# Substitutions in an antibody Fv against a probable thioredoxin

The target was the probable thioredoxin of *Archaeoglobus fulgidus*.

Target sequence: MVMMKLFTSPTCPYCPKAEKVVSKVAKEEGVLAINLPVNTDEGLKEALKFGIRGVPALVINDKYLILGVPDEGELRQLIRKLKGGEEYGAS

Starting Fv, with each chain numbered sequentially: VH: EVQLVQSGAEVKKPGSSVKVSCKASGGTFSRYIISWVRQAPGQGLEWMGGITPILGKTNYAQKFQGRVTITADESTSTAYMELSSLRSEDTAVYYCARLDFDHGAYDIWGQGTLVTVSS VL: NFMLTQPHSVSESPGKTVTISCTRSSGNIGISPMYWYQQRPGSAPTTVIYRGNNRASGVPDRFSGSIDSSSNSASLTISGLKTEDEADYYCQSDDSISKTDVFGGGTKLTVL

Backbone model:
């Protein structure tokens, strides 16, 4: 099972672009993605759990951290490898 | 417009403690990281520690572990830094700063509080 | 834990370009974002660059940031140098594991 957690805020200028990339890859690959706004208590608590201090940021399977807007092709490749049960090296 | 307003300058003797306050006006700080950064005369910036007020979670630089206590009062939007067992080397300007998650940077800094430790 | 090392001072003439380096002692520089602050005498620091290469609001476009993975360093570059750029500059990053901040030692920029 692959799950993507995208951390955002309503005022973050790069967050809309990250949302589009993550949403597109999640739909294409048939995997779950959720948006966790850091201007909410739950979003902030979850972000700090992973040491995230700036948005956008993406956590995959509570293990792989990607800071900034993910590259679509690289994200797709990572998601496909994780769907196959492979353990991928953190970048 | 949010501002961080710090308490006034202090003169302290070695071995005593100091508690500096940092009040957010014109906004909230509960969902931010509030950090304390000091600067000795002619020296660089030195991070001491920080707090996430809504969670009450603190992190300290190893150098200050055991001597510094950072707290926050959400009802007054005020953070506090207490430094104990003061030495002359603790003479510095002490800043509080608020981390902005949109940029991941400290976007608002207090005016600084001079603490002078002298015998 | 890691350290961020900056040159103690740099100087350059007005109109020229200066680069201030910030080298991370351990761990890949890309693990955590890099930030740059400007501090003028008697004032609190202000943000210049966030997340490696993004200018803060109101910062002139002659300021730029970059990351070099091969040297494990970040750089602040100021082109078209002006006398008003004379200040101390600090790089900063965080350790996401220990959840602590690290500032570089600071670089005094003199504009001659």

All structures and effects on binding were computational predictions, not measurements.

## Step 1: heavy Leu99 to Asp, heavy Asp102 to Ile

Heavy Leu99 lay against target Arg53, while heavy Asp102 hydrogen-bonded to target Ser9 and Thr11 and touched Cys12. The Asp99/Ile102 variant showed a predicted loss in affinity, and the starting design remained the incumbent. No reliable complex emerged, but isoleucine could not have kept the aspartate's hydrogen bonds, a possible cause.

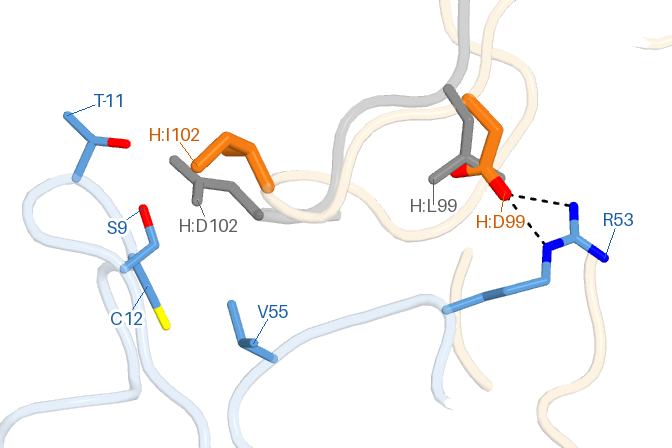
Heavy Leu99 to Asp and Asp102 to Ile (old side chains gray, new orange), with target Ser9, Thr11, Cys12 and Arg53 (blue). Only one of the repeated predictions is pictured each time, with dashes for its possible hydrogen bonds; the text goes by what most predictions agree on, which may be fewer bonds.

## Step 2: heavy Phe101 to Met, heavy Asp102 to Gln, light Asp101 to Trp

Heavy Phe101 contacted target Val38, Leu44 and Arg53 and made a backbone hydrogen bond with Val55. Heavy Asp102 bonded to target Ser9 and Thr11, and light Asp101 formed a salt bridge with target Arg53. Introducing Met, Gln and Trp was predicted to lower binding sharply. The binder could not be placed confidently; losing both carboxylates may have contributed.

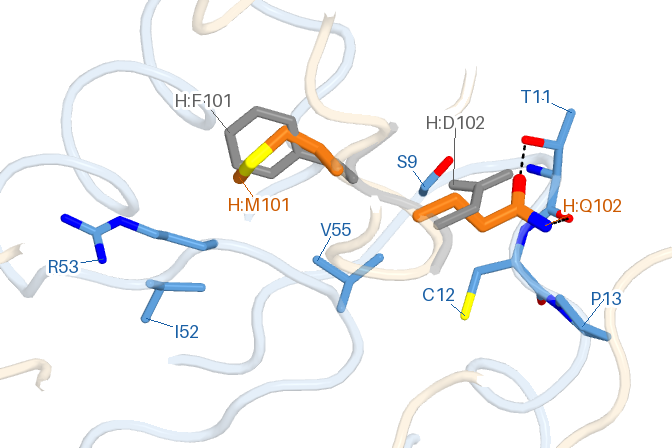
Heavy Phe101 to Met and Asp102 to Gln, with target Ser9, Thr11, Arg53 and Val55.

## Step 3: heavy Ile54 to Tyr, heavy Phe101 to Tyr

Heavy Ile54 grazed target Asp41 and Leu44, and heavy Phe101 sat among target Val38, Leu44 and Arg53. With both tyrosines in place, the binder roughly matched the incumbent in predicted affinity and was not kept. Heavy Tyr101 preserved the phenylalanine's contacts, and heavy Tyr54 hydrogen-bonded to target Asp41, apparently for little net benefit.

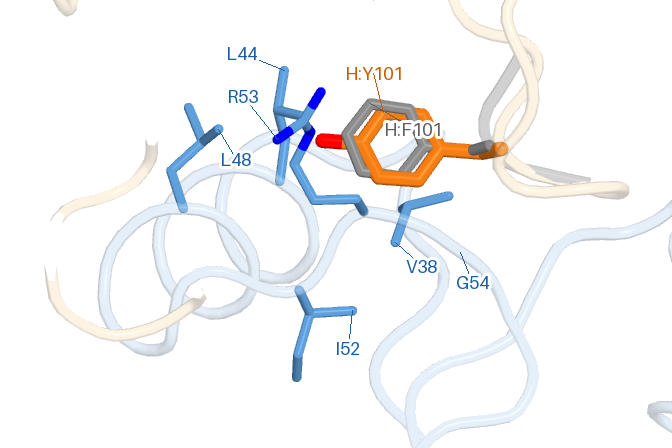
Heavy Phe101 to Tyr, with target Val38, Leu44 and Arg53.

## Step 4: heavy Phe101 to Val, light Ser32 to Tyr

Heavy Phe101 reached target Val38, Leu44 and Arg53, whereas light Ser32 only brushed target Leu67. The computed verdict on Val and Tyr was essentially unchanged binding, and the incumbent stayed. Heavy Val101 met target Leu44 and Leu48 and shifted its backbone bond to Gly54, suggesting that a smaller hydrophobic residue could settle differently. Light Tyr32 found no lasting partner.

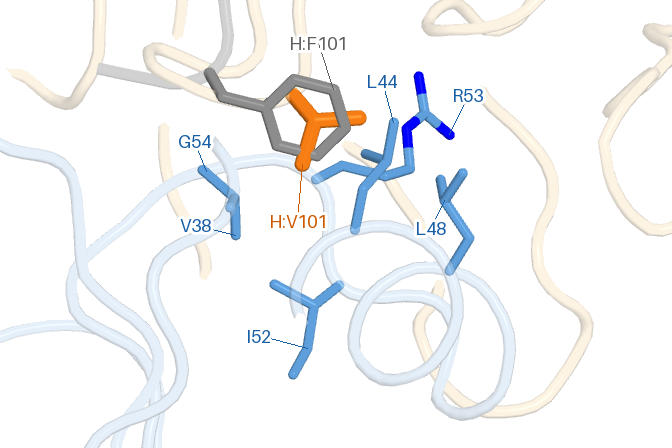
Heavy Phe101 to Val, with target Val38, Leu44, Leu48 and Gly54.

## Step 5: heavy Ile33 to Asp, heavy Gly104 to Ser

Heavy Ile33 rested on target Leu48 and Arg53, and heavy Gly104 skimmed target Arg53 and Gly54. The Asp33/Ser104 variant showed a large loss in predicted affinity. No dependable structure resulted, but burying a carboxylate beside target Leu48 was a plausible cost.

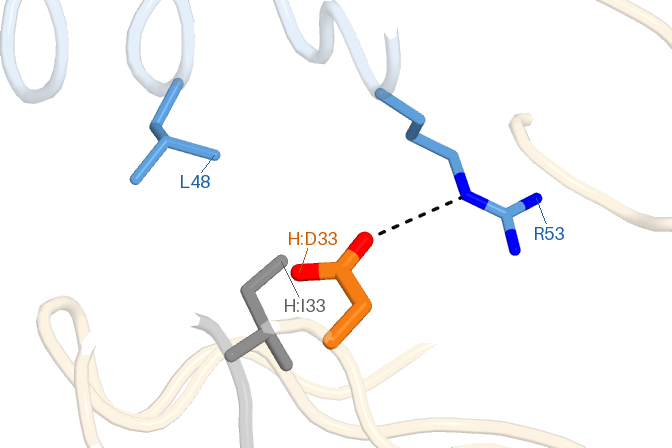
Heavy Ile33 to Asp, with target Leu48 and Arg53.

## Step 6: heavy Arg31 to Tyr, heavy Asp102 to Leu, light Ser32 to Leu

Heavy Arg31 formed a salt bridge with target Asp41 and touched Asn39 and Leu44. Heavy Asp102 bonded to target Ser9 and Thr11, and light Ser32 grazed target Leu67. Introducing the tyrosine and both leucines was predicted to lower binding greatly. The arrangement of the complex was uncertain, but steps 1 and 2 had also removed heavy Asp102, making its loss the leading suspect.

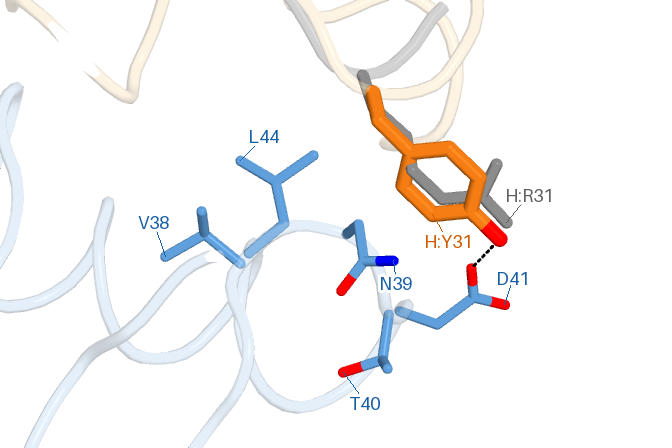
Heavy Arg31 to Tyr, with target Asn39, Asp41 and Leu44.

## Step 7: heavy His103 to Glu, heavy Tyr106 to Phe, light Ser96 to Thr

Heavy His103 had no stable contact, heavy Tyr106 hydrogen-bonded to target Arg53, and light Ser96 touched target Gly51. With Glu, Phe and Thr in place, the binder underperformed the incumbent in predicted affinity. Heavy Phe106 scarcely reached target Arg53, and neither other new residue engaged the target steadily. The missing tyrosine hydroxyl offered a likely explanation.

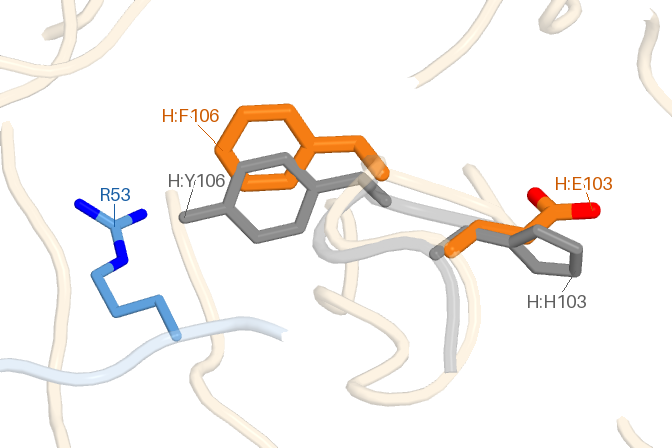
Heavy Tyr106 to Phe and His103 to Glu, with target Arg53.

## Step 8: heavy Arg31 to Tyr, heavy Thr52 to Val

Heavy Arg31 paired with target Asp41, and heavy Thr52 lay against target Leu48. The computed verdict on Tyr and Val was greatly improved binding, and this variant became the incumbent. Heavy Tyr31 hydrogen-bonded to target Asp41 and spread across Asn39, Thr40 and Leu44. Heavy Val52 still met target Leu48, with a methyl replacing the hydroxyl. Broader packing, a better hydrophobic match, or both may have helped. The tyrosine thus seemed unlikely to have caused the loss in step 6.

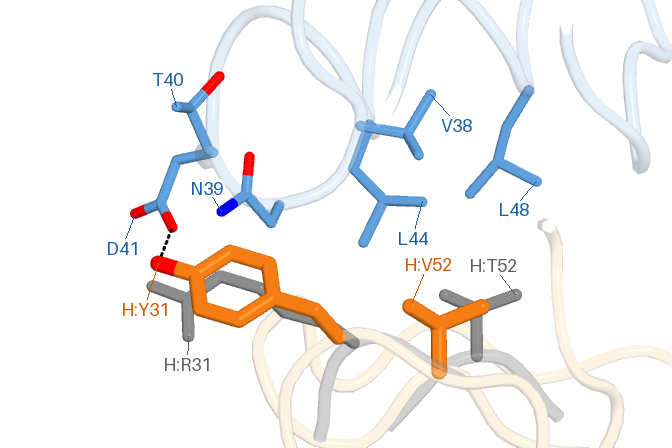
Heavy Arg31 to Tyr and Thr52 to Val, with target Asn39, Thr40, Asp41, Leu44 and Leu48.

## Step 9: heavy Tyr31 to His, heavy Phe101 to Trp

Heavy Tyr31 bonded to target Asp41, and heavy Phe101 contacted target Val38, Leu44 and Arg53. The His31/Trp101 variant showed a predicted gain in affinity and was carried forward. Histidine kept the hydrogen bond, while tryptophan extended the packing to target Ile52, Gly54 and Val55. The larger ring probably filled this site better, although neither substitution was tested alone.

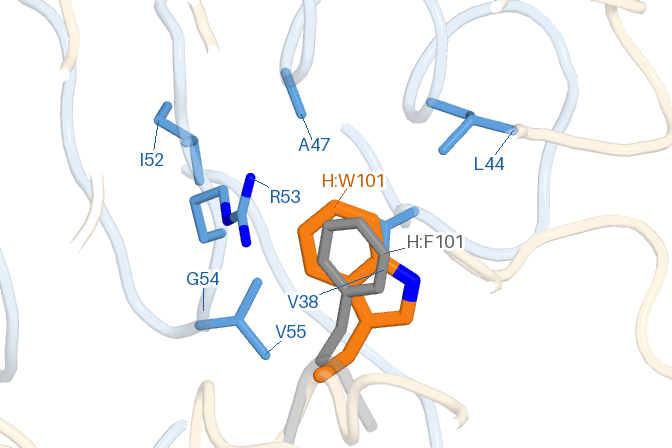
Heavy Phe101 to Trp, with target Val38, Leu44 and Ile52 through Val55.

## Step 10: heavy Ile33 to Trp, heavy Ile54 to Lys, light Asp101 to Ser

Heavy Ile33 touched target Leu48 and Arg53, heavy Ile54 grazed target Asp41 and Leu44, and light Asp101 paired with target Arg53. Introducing Trp, Lys and Ser was predicted to lower binding slightly. Heavy Trp33 kept the same partners, and heavy Lys54 leaned on target Asp41. Light Ser101 offered target Arg53 a hydrogen bond instead of a salt bridge, perhaps explaining the small cost.

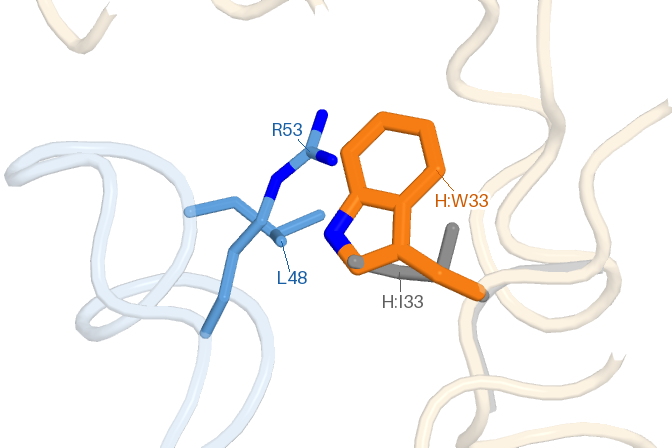
Heavy Ile33 to Trp, with target Leu48 and Arg53.

## Step 11: heavy Ile54 to Met, heavy Asp102 to Ile

Heavy Ile54 brushed target Asp41 and Leu44, while heavy Asp102 bonded to target Ser9 and Thr11 and lay along Thr11 through Pro13. With Met and Ile in place, the binder fell below the incumbent in predicted affinity. Methionine packed more firmly on the same partners. Heavy Ile102 kept the packing but lost the hydrogen bonds, again suggesting that this target loop needed a polar partner.

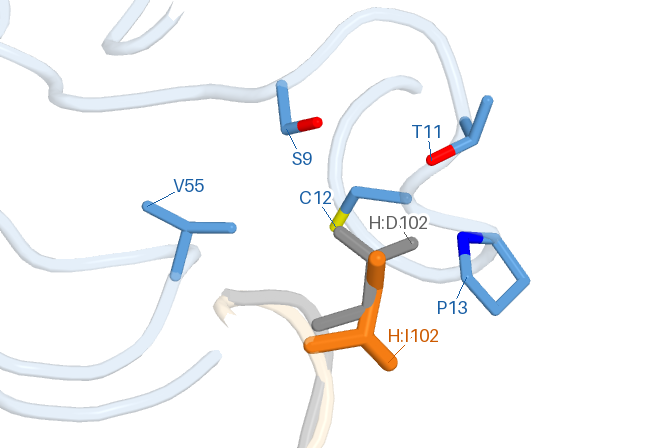
Heavy Asp102 to Ile, with target Ser9, Thr11, Cys12 and Pro13.

## Step 12: heavy Trp101 to Phe, light Arg51 to Gln

Heavy Trp101 covered target Val38, Leu44 and Ile52 through Val55. Light Arg51 touched target Gly54 and bonded to the Val55 backbone. The computed verdict on Phe and Gln was reduced binding. Phenylalanine gave up packing against target Ile52, Gly54 and Val55, and glutamine lost the arginine's hydrogen bond. Either could have loosened the hold on this loop.

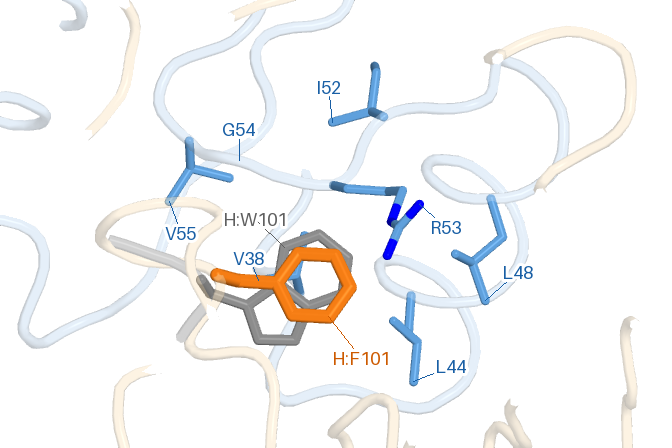
Heavy Trp101 to Phe, with target Val38, Leu44 and Ile52 through Val55.

## Step 13: heavy Leu55 to Arg, heavy Gly104 to Tyr

Heavy Leu55 rested on target Leu44 and Lys45, and heavy Gly104 skimmed target Arg53 and Gly54. The Arg55/Tyr104 variant showed a large predicted loss in affinity. Arginine formed a salt bridge with target Asp41, and tyrosine bonded to the target backbone at Gly54 and Pro56. However, heavy His31 lost its bond to target Asp41, and heavy Val52 left target Leu44. The bulkier residues may have displaced better contacts than they made.

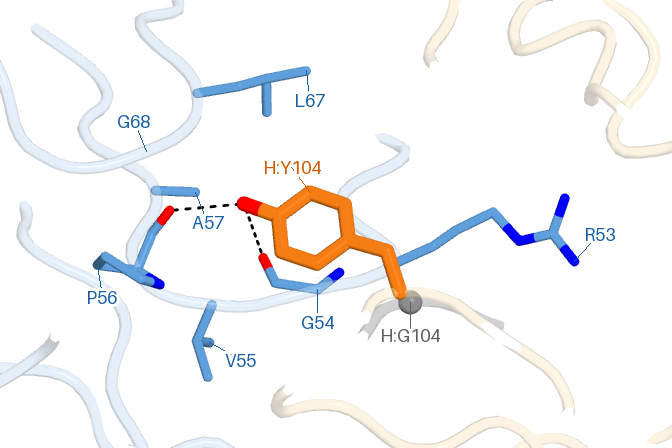
Heavy Gly104 to Tyr, with target Gly54, Val55, Pro56 and Leu67.

## Step 14: heavy Ser30 to Arg, heavy Ile54 to Leu, light Asp94 to Tyr

Heavy Ser30 lacked a stable partner, heavy Ile54 grazed target Asp41 and Leu44, and light Asp94 touched target Arg53. Introducing Arg, Leu and Tyr was predicted to raise binding slightly, and all were kept. Heavy Arg30 formed a salt bridge with target Asp41, heavy Leu54 settled against target Asp41, Leu44 and Lys45, and light Tyr94 stayed on target Arg53. Fuller coverage of the helix bearing Asp41 may have supplied the gain.

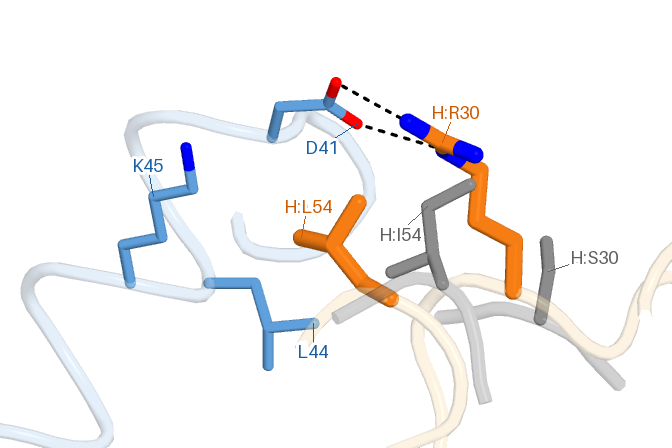
Heavy Ser30 to Arg and Ile54 to Leu, with target Asp41, Leu44 and Lys45.

## Step 15: heavy Ile33 to Leu, light Ser96 to Ile, light Ser98 to Thr

Heavy Ile33 contacted target Arg53, while neither serine had a steady partner. With Leu, Ile and Thr in place, the binder about equalled the incumbent in predicted affinity and was not adopted. Leucine kept the contact, light Ile96 only brushed target Phe50, Gly51 and Leu65, and threonine remained unengaged, consistent with little change.

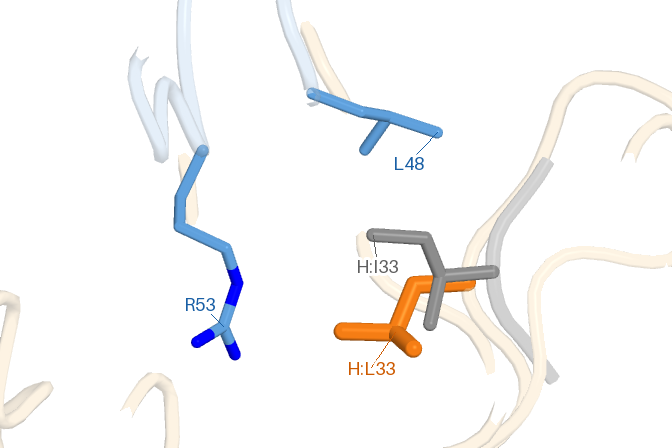
Heavy Ile33 to Leu, with target Leu48 and Arg53.

## Step 16: heavy Gly104 to Ser, light Asn28 to Lys

Heavy Gly104 skimmed target Arg53 and Gly54, and light Asn28 made no lasting contact. The computed verdict on Ser and Lys was essentially unchanged binding, and the incumbent stayed. Neither position changed partners. Tolerance of the serine pointed to heavy Asp33 as the problem in step 5. Heavy Tyr106 lost its bond to target Arg53 without evident cost, so that bond alone might not explain step 7.

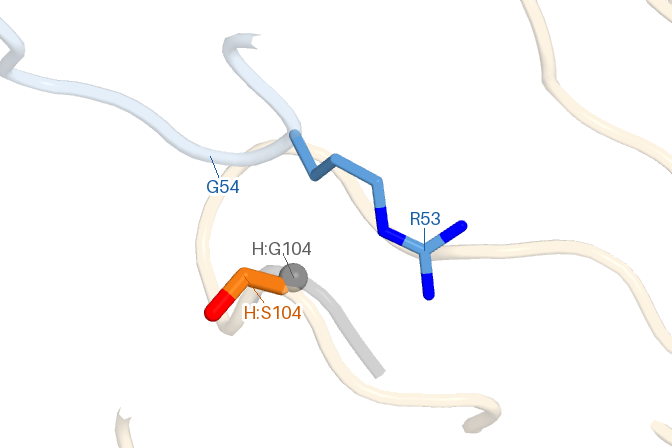
Heavy Gly104 to Ser, with target Arg53 and Gly54.

## The final design and what the predictions favored

The best design came from step 14 and far exceeded the start in predicted binding, with a confidently modelled interface. It carried heavy Ser30 to Arg, Arg31 to His, Thr52 to Val, Ile54 to Leu and Phe101 to Trp, plus light Asp94 to Tyr.

Final sequence: VH: EVQLVQSGAEVKKPGSSVKVSCKASGGTFRHYIISWVRQAPGQGLEWMGGIVPLLGKTNYAQKFQGRVTITADESTSTAYMELSSLRSEDTAVYYCARLDWDHGAYDIWGQGTLVTVSS VL: NFMLTQPHSVSESPGKTVTISCTRSSGNIGISPMYWYQQRPGSAPTTVIYRGNNRASGVPDRFSGSIDSSSNSASLTISGLKTEDEADYYCQSYDSISKTDVFGGGTKLTVL

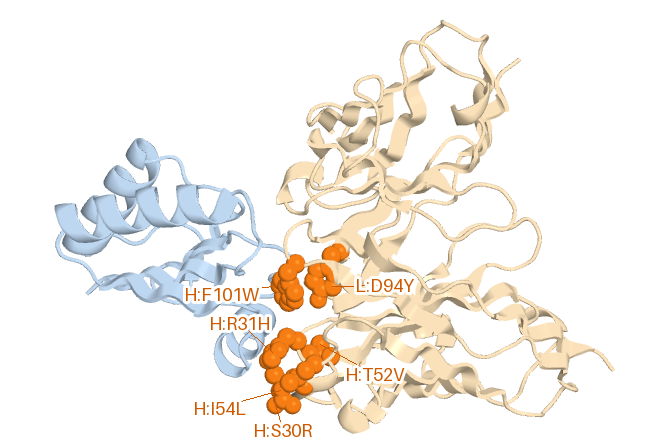
The final complex, with the target pale blue, the binder pale orange and side chains differing from the start as orange spheres.

Because substitutions came in groups, individual preferences remained inferences. Around target Asp41, the predictions favored a hydrogen-bonding ring at heavy 31, possibly helped by Arg at heavy 30. Along target Leu44, Lys45 and Leu48, they favored aliphatic residues at heavy 52, 54 and 55. The target loop from Ile52 to Val55 was best served by Trp at heavy 101 and Arg at light 51, with its Arg53 met by light Asp101, heavy Tyr106 and a hydrophobic residue at heavy 33. Target Ser9 and Thr11 were best matched by heavy Asp102, which was never replaced without a predicted loss.

The predictions argued against removing that aspartate, placing a carboxylate at heavy 33, or combining Arg at heavy 55 with a bulky ring at heavy 104.